# A two-helix minibinder on the sheet of a ferroxidase

The target is a ferroxidase from a protostome animal. Its binding site spreads across several β-strands and the adjoining loops, mixing small polar side chains with valines, prolines, aromatic rings and an arginine.

Target sequence: LTDLEYEKLSDKTLDHLSEVFENIFDSGDFSDIDNDITYSNGVLTVNLGPKLGTYVINKQTPNKQIWLSSPVSGPKRYDYMNGTWLYKYDRMSLNQLLHQEFSKMFKKDFKQFFFDLNDN

Starting binder, 65 residues: MSKETKRFIKLLREVLKQHEEFLENNPSLTPEEKKEEMKMLRKNYPEIIKSVKKEDLEERLKELQ

In silico complex, binder last:
């Protein structure tokens, strides 16, 4: 992956995830959660309050990776492989992990939101 | 540095401590994998904090125009 390809892919991924999270919380089902979603300078944060914690998703340019800091499963480094961001230790994509964790956290199906990450 | 930026940096440091604990207790990683991931975790957060401080300074400079 070239530096230019990494920058485009990582920026596109974080921009899209920012929209995904905004759409989830705009859906109206989360009035009890004081959420705050910010994306700036390659760092996307999704603050879900003190009980649920904060996701931090950032570009790691020297390694051409995307870092996830999940309040549920801890830190994970993702490599772009086969058209998606994969975690080498379990081969789950970033999208799959976030979908799985949100579904478990809120006891809801979020397929409609995370399908957008896989849509060409 | 703004109050919002100081609060965010404090949050990031708290998140780092939490993630060190997650990593130590992760049953899916070998000791060698934990050592490598801990090293990378401890490099990642200072870089994030540096980027956040840089953005705060740039925004303050724009406000002075």
């Amino acid at each position: 992956l070239t530096d230019l390809e990494y920058e485009k892919l990582s920026d596109k991924t974080l921009d899209h995830l920012s929209e995904v999270f905004e759409n989830i919380f705009d859906s109206g089902d989360f009035s009890d959660i004081d959420n705050d979603i910010t994306y700036s300078n390659g760092v996307l944060t999704v603050n879900l309050g003190p009980k649920l914690g904060t996701y931090v998703i950032n570009k790691q340019t020297p390694n051409k990776q995307i870092w996830l800091s999940s309040p549920v499963s801890g830190p994970k480094r993702y490599d772009y492989m086969n058209g998606t961001w994969l975690y080498k230790y379990d081969r789950m994509s970033l999208n799959q992990l976030l979908h799985q964790e949100f579904s478990k956290m809120f006891k809801k199906d979020f397929k409609q939101f995370f399908f957008d990450l896989n849509d060409n | 540095m703004s109050k919002e930026t100081k609060r965010f940096i404090k949050l990031l440091r708290e998140v780092l401590k939490q993630h060190e604990e997650f990593l130590e207790n992760n049953p899916s990683l070998t000791p060698e994998e934990k050592k490598e991931e801990m090293k990378m975790l401890r490099k990642n957060y200072p870089e994030i904090i540096k980027s956040v401080k840089k953005e705060d300074l740039e925004e303050r400079l724009k406000e002075l125009q």

Mutations are tried on the best design so far, and each step is compared with that design. All structures and outcomes here are computed, and none has been tested by experiment.

## Helix 1 and the sheet

Step 1 makes H19R in the binder's first helix, where the histidine lies against the target's Ser69, Ser70, Gly74 and Pro75. The mutation is expected to reduce affinity. No reliable binding arrangement emerges, perhaps because a long, charged side chain fits badly against this tight turn.

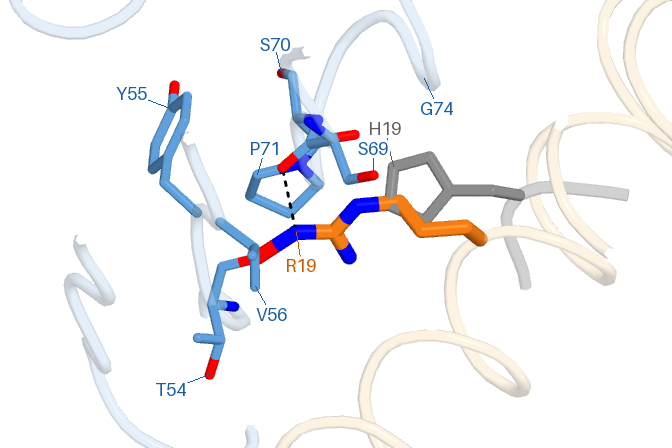
H19R near target Ser69, Ser70 and Gly74, with the old side chain gray, the new one orange and target residues blue. Throughout, dashed lines are the polar contacts of just the one model drawn; the text goes by what most predictions agree on, which may be fewer bonds.

Step 2 pairs H19S, at the same position, with Q18R, replacing a glutamine that has no lasting target contact. The result is a better predicted binder, and both mutations are carried forward. Ser19 touches only Pro75, and Arg18 has no steady partner in this model. A smaller residue at 19 may relieve crowding, though neither mutation is tested alone.

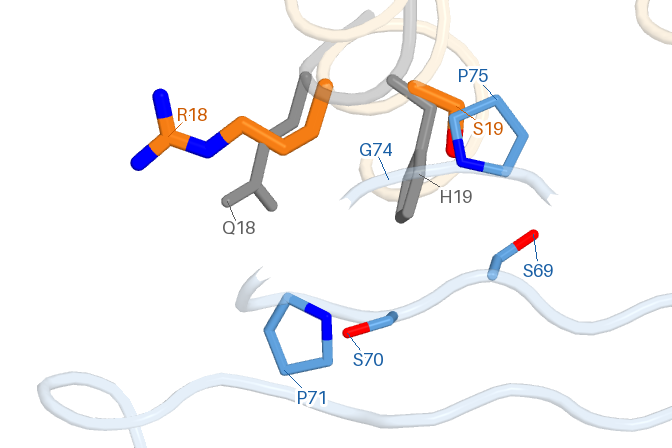
H19S and Q18R beside target Ser69, Pro71, Gly74 and Pro75.

In step 3, L12Y replaces a leucine resting on the target's Val56. Predicted affinity is about the same, and leucine stays. Tyrosine still reaches Val56, and binder Leu23 gains contact with Pro75. The binder's Phe8, Leu41 and Asn44 each lose a contact, suggesting that the ring is accommodated through small readjustments.

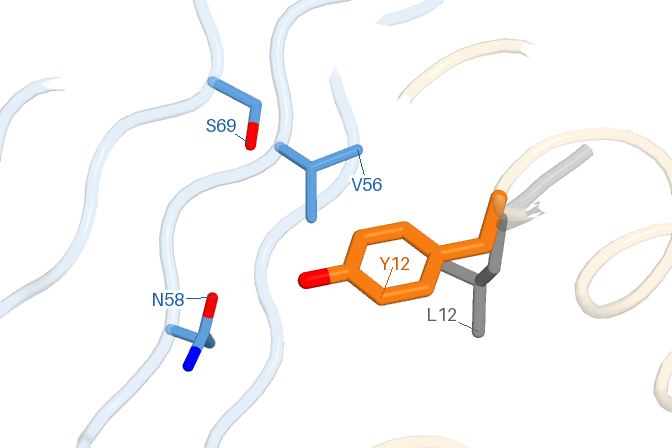
L12Y with target Val56, Asn58 and Ser69.

## Helix 2 and its polar partners

Step 4 combines E33K and E47P in the second helix. Glu33 leans on the target's Tyr89, while Glu47 only grazes Gln60. The predicted loss is large, and the pair is dropped. The binder's placement becomes uncertain: proline may disrupt the helix, the charge reversal may be unfavorable, or both.

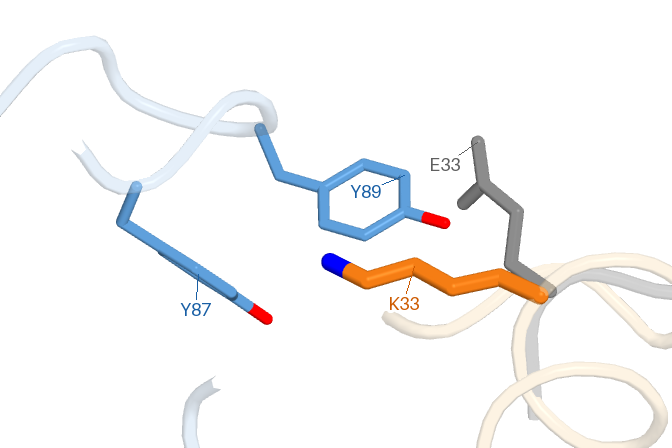
E33K near target Tyr87 and Tyr89.

Step 5 tries E37F, replacing a glutamate that forms a salt bridge with the target's Arg77 and a hydrogen bond with Tyr89. This variant is predicted to bind far more weakly. It cannot be docked with confidence, probably because phenylalanine can supply neither polar interaction.

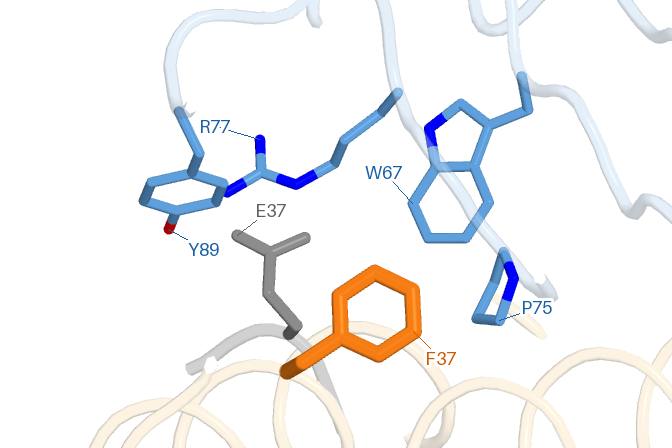
E37F laid onto the earlier design's pose, with target Trp67, Arg77 and Tyr89.

Step 6 makes V15S and Y45K. Val15 sits on the target's Val56, and Tyr45 hydrogen-bonds to Ser69. Together they are predicted to be very harmful. Ser15 merely brushes Val56 and Ser69, Lys45 finds no stable partner, and the binder's Leu41–Trp67 and Glu55–Asn41 contacts with the target disappear. Losing nonpolar packing or the tyrosine's hydrogen bond could each contribute.

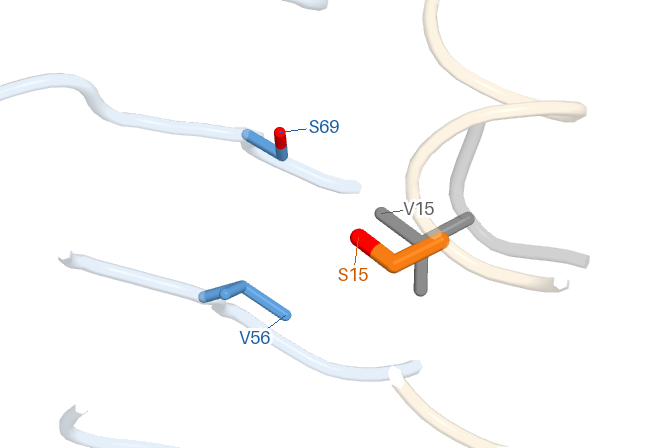
V15S with target Val56 and Ser69.

## The two ends of helix 1

Step 7 brings F8L and F22W. Phe8 covers the target's Thr45, and Phe22 lies along the loop from Pro71 to Gly74. The pair is predicted to be harmless but no improvement, so it is not kept. Leu8 moves to Val43, and Trp22 shifts toward Pro75. Binder Leu11 and Arg18 gain contacts while Met40 and Leu41 lose some, so the changes may cancel.

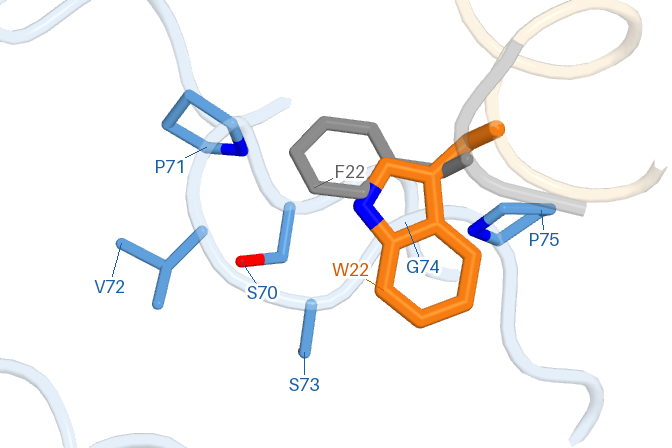
F22W against the target loop from Ser70 to Pro75.

Step 8 couples F8A, removing the ring on Thr45, with L23F, enlarging a leucine that just reaches the target's Pro75. This is a poorer predicted binder. Phe23 meets Pro75, but Ala8 only skims Asn41 and Val43, and the binder shifts, gaining some contacts while losing others, including its Asn44 hydrogen bond to Asn58. Redistributing bulk along the helix may spoil its seating.

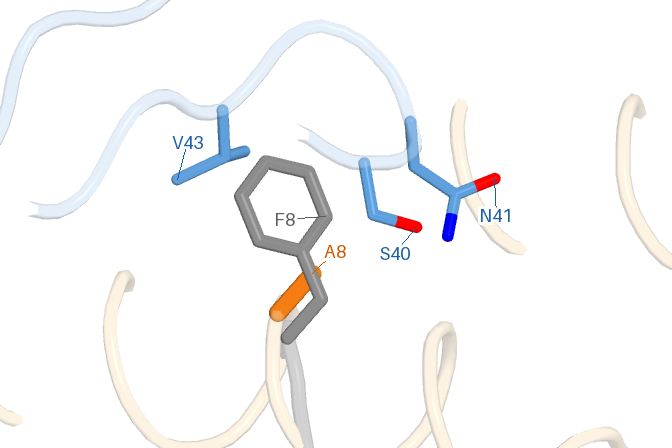
F8A near target Ser40, Asn41 and Val43, with the old binder laid onto the new pose.

Step 9 makes F22L alone, at the ring lying along target residues Pro71 to Gly74. It is expected to enhance affinity and joins the best design so far. Leucine keeps all these loop contacts, while binder Val15 now reaches Thr54 and Leu23 settles on Pro75. The loop evidently needs no aromatic partner here, and a compact side chain may let the helix sit better.

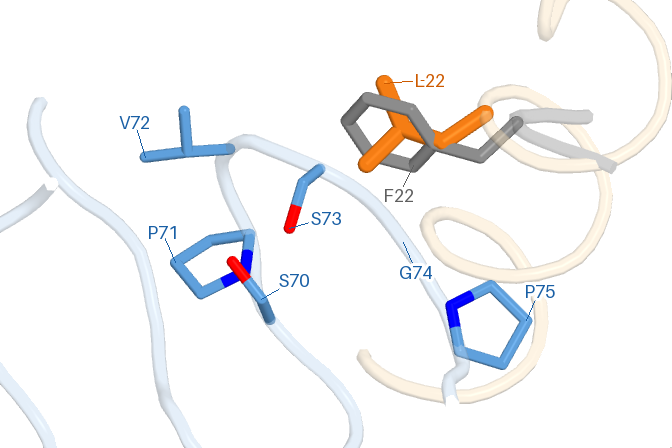
F22L against the target loop from Ser70 to Pro75.

## From Tyr89 across to Ser40

Step 10 joins L29A with E37R. Leu29, in the binder's connecting loop, rests on the target's Tyr89, and Glu37 engages both Tyr89 and Arg77. The variant is a much poorer predicted binder, with no dependable placement. Arginine would face a like charge at Arg77, which agrees with the apparent need for glutamate in step 5, although the shortened residue 29 may share the blame.

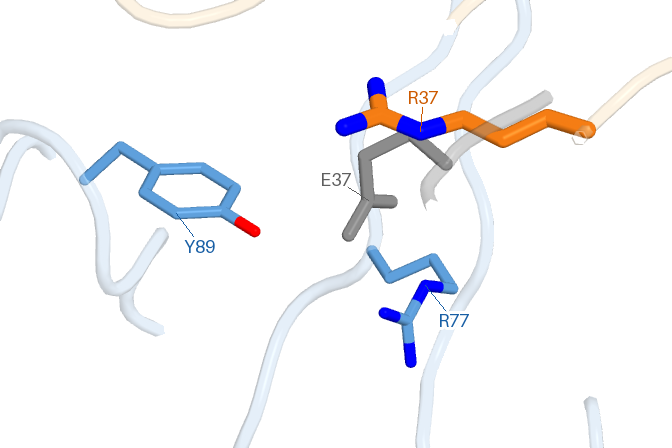
E37R laid onto the earlier design's pose, with target Arg77 and Tyr89.

Step 11 tests L23F with E55K. Leu23 now lies on the target's Pro75, and Glu55 hydrogen-bonds to Ser40. Predicted affinity falls sharply. Phe23 retains Pro75 and Lys55 bonds to Asn41 instead, while binder Leu22 loses Ser73. The ring may disturb its neighbor, but its effect cannot be separated from the charge reversal.

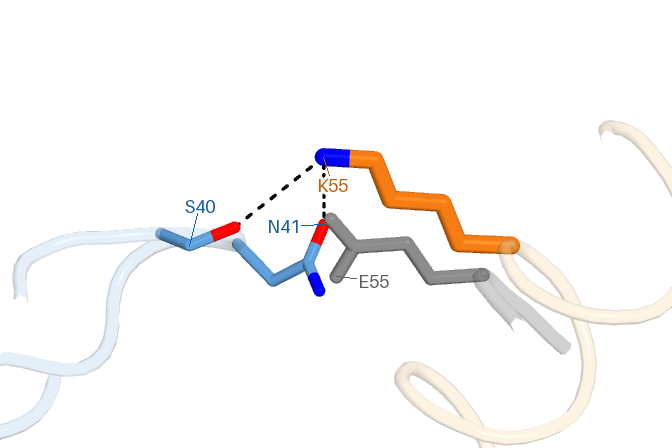
E55K beside target Ser40 and Asn41.

In step 12, M40L replaces a methionine lying against the target's Trp67 and Arg77. This brings a predicted gain and is carried forward. Leucine keeps both partners, and binder Ile48 picks up Val43, although Leu12 eases off Val56 and Glu37 packs less closely on Tyr89. With fewer rotatable bonds than methionine, leucine may fill the same space at a lower cost in flexibility.

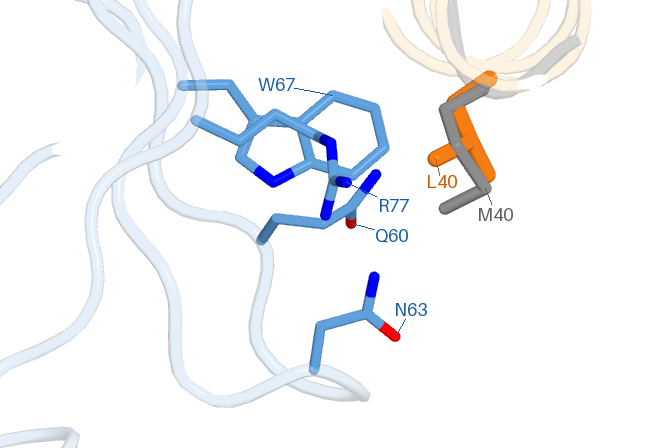
M40L with target Gln60, Asn63, Trp67 and Arg77.

## The binder's surface and the margins of the site

Step 13 makes P27D in the connecting loop, where the proline has no steady target contact. Predicted binding is essentially unchanged, and proline stays. Aspartate also remains clear of the target. The binder's Glu55 loses its hydrogen bond to Ser40, apparently at little cost.

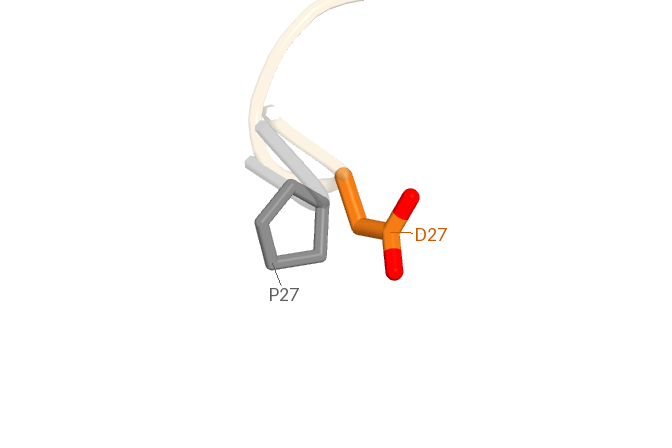
P27D, with no target residue close enough to draw.

Step 14 trims a helix 2 lysine that lacks a regular target partner, through K35A. The mutation is predicted to be harmless and is not adopted. Alanine makes no contact either, as expected for a position outside the interface.

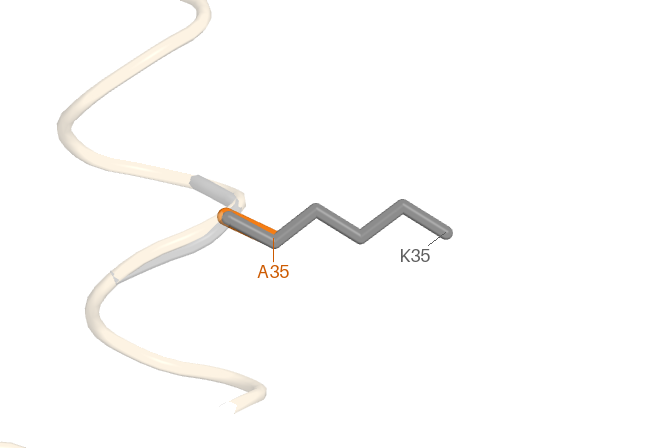
K35A, with no target residue close enough to draw.

Step 15 returns to L12Y, now that Leu12 only brushes the target's Val56. This time it is expected to reduce affinity greatly. Tyrosine reaches Val56, but binder Phe8 slips from Thr45 to Val43, and the hydrogen bonds from Asn44 to Asn58 and Tyr45 to Ser69 both vanish. The Tyr45 bond survived in step 3, so the design carrying Leu22 and Leu40 may be less able to accommodate the ring.

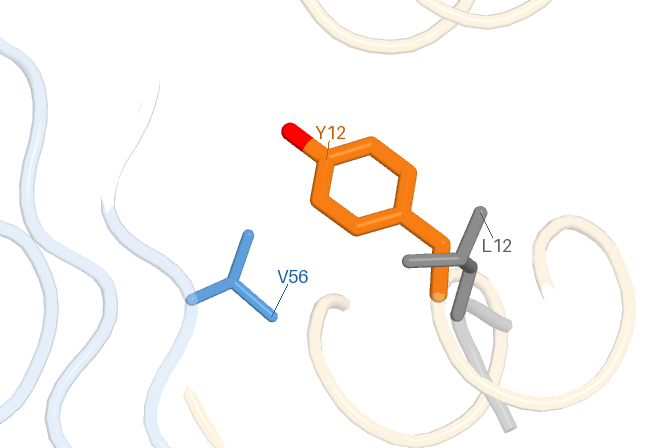
L12Y beside target Val56.

Step 16 makes K62A near the end of helix 2, where lysine has no lasting contact with the target. Expected affinity holds level, and lysine is retained. The alanine gains no partner, so this side chain probably matters little to recognition.

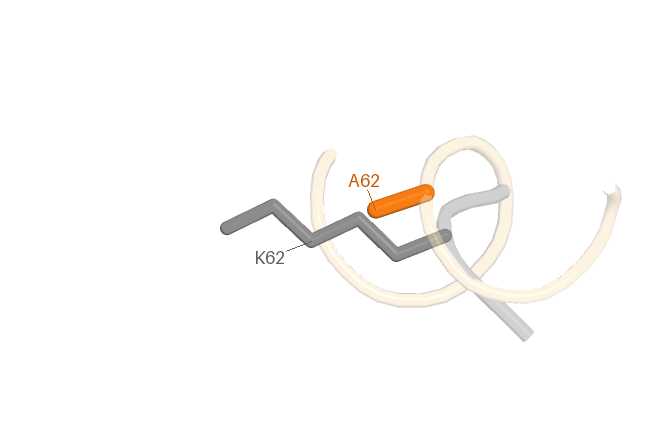
K62A, with no target residue close enough to draw.

Step 17 tries S2A at a serine near the binder's N-terminus, also without a steady partner. There is no clear predicted gain or loss, and serine stays. Ala2 remains off the target. Binder Ile48 leaves Val43 and Glu55 trades Ser40 for contact with Asn41, suggesting that this edge is loosely held.

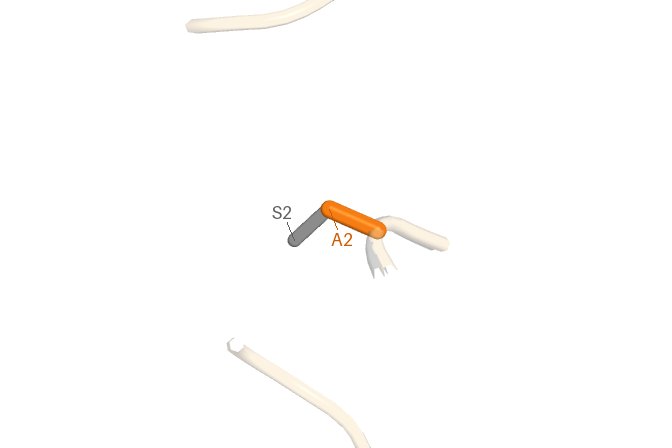
S2A, with no target residue close enough to draw.

Step 18 combines L12N and R18K. Leu12 grazes the target's Val56, while Arg18 by now hydrogen-bonds to the backbone of Pro71. The pair is predicted to bind much more weakly. Asn12 and Lys18 make only glancing contact with those residues, and despite a few gains elsewhere, the binder loses Phe8 on Thr45 and the Tyr45 and Glu55 bonds to Ser69 and Ser40. Lysine may be a poor substitute for arginine's longer reach, and asparagine may sit badly in a nonpolar spot.

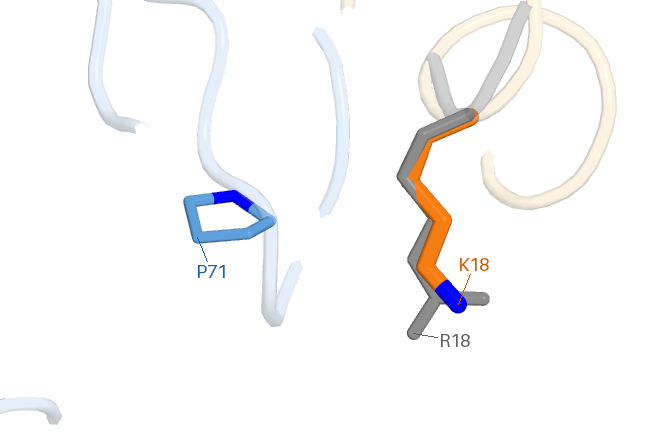
R18K beside target Pro71.

Step 19 makes L23Y, at the leucine resting on the target's Pro75. A large predicted loss follows. Tyrosine keeps that contact and adds a hydrogen bond to the Pro75 backbone, yet the binder's Leu22, Ile48 and Glu55 let go of Ser73, Val43 and Ser40, while Phe8 and Leu12 gain contacts. All variants with a ring at 23 fare worse, suggesting that its bulk outweighs any extra bond.

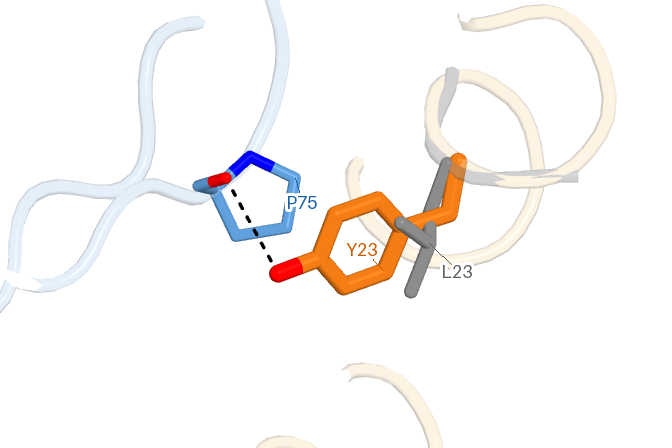
L23Y beside target Pro75.

## What the site favors

The best design overall carries Q18R, H19S, F22L and M40L. It is a far better predicted binder than the starting design, and its interface is modelled with confidence.

Final sequence: MSKETKRFIKLLREVLKRSEELLENNPSLTPEEKKEEMKLLRKNYPEIIKSVKKEDLEERLKELQ

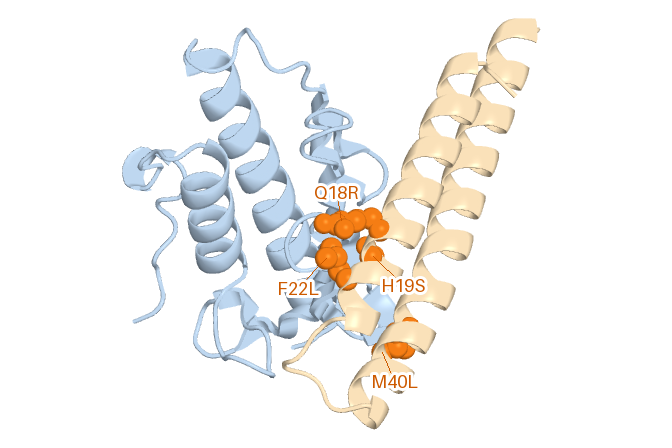
The final complex, with the target pale blue, the binder pale orange and the side chains that differ from the start as orange spheres.

The predictions favor compact side chains against the target's loop from Pro71 to Pro75: leucines at binder positions 22 and 23, and serine at 19, introduced together with the Arg18 that reaches the Pro71 backbone. Across the strands they favor nonpolar cover, with binder Phe8 on Thr45, Leu11 and Val15 around Thr54 and Val56, and Leu40 on Trp67 and Arg77.

The best-supported polar contact is binder Glu37 with the target's Arg77 and Tyr89. The binder's Tyr45 hydrogen bond to Ser69 also appears worth preserving, since its loss accompanies several large predicted declines. Positions 2, 27, 35 and 62 tolerate the mutations tried.

The predictions argue against arginine at 19, aromatic rings at 23, removal of the acid at 37, and tyrosine at 12 in the refined design. Proline within helix 2 is also suspect, though it is never tested alone. On this surface, an added contact seems to help only when the rest of the binder stays well seated.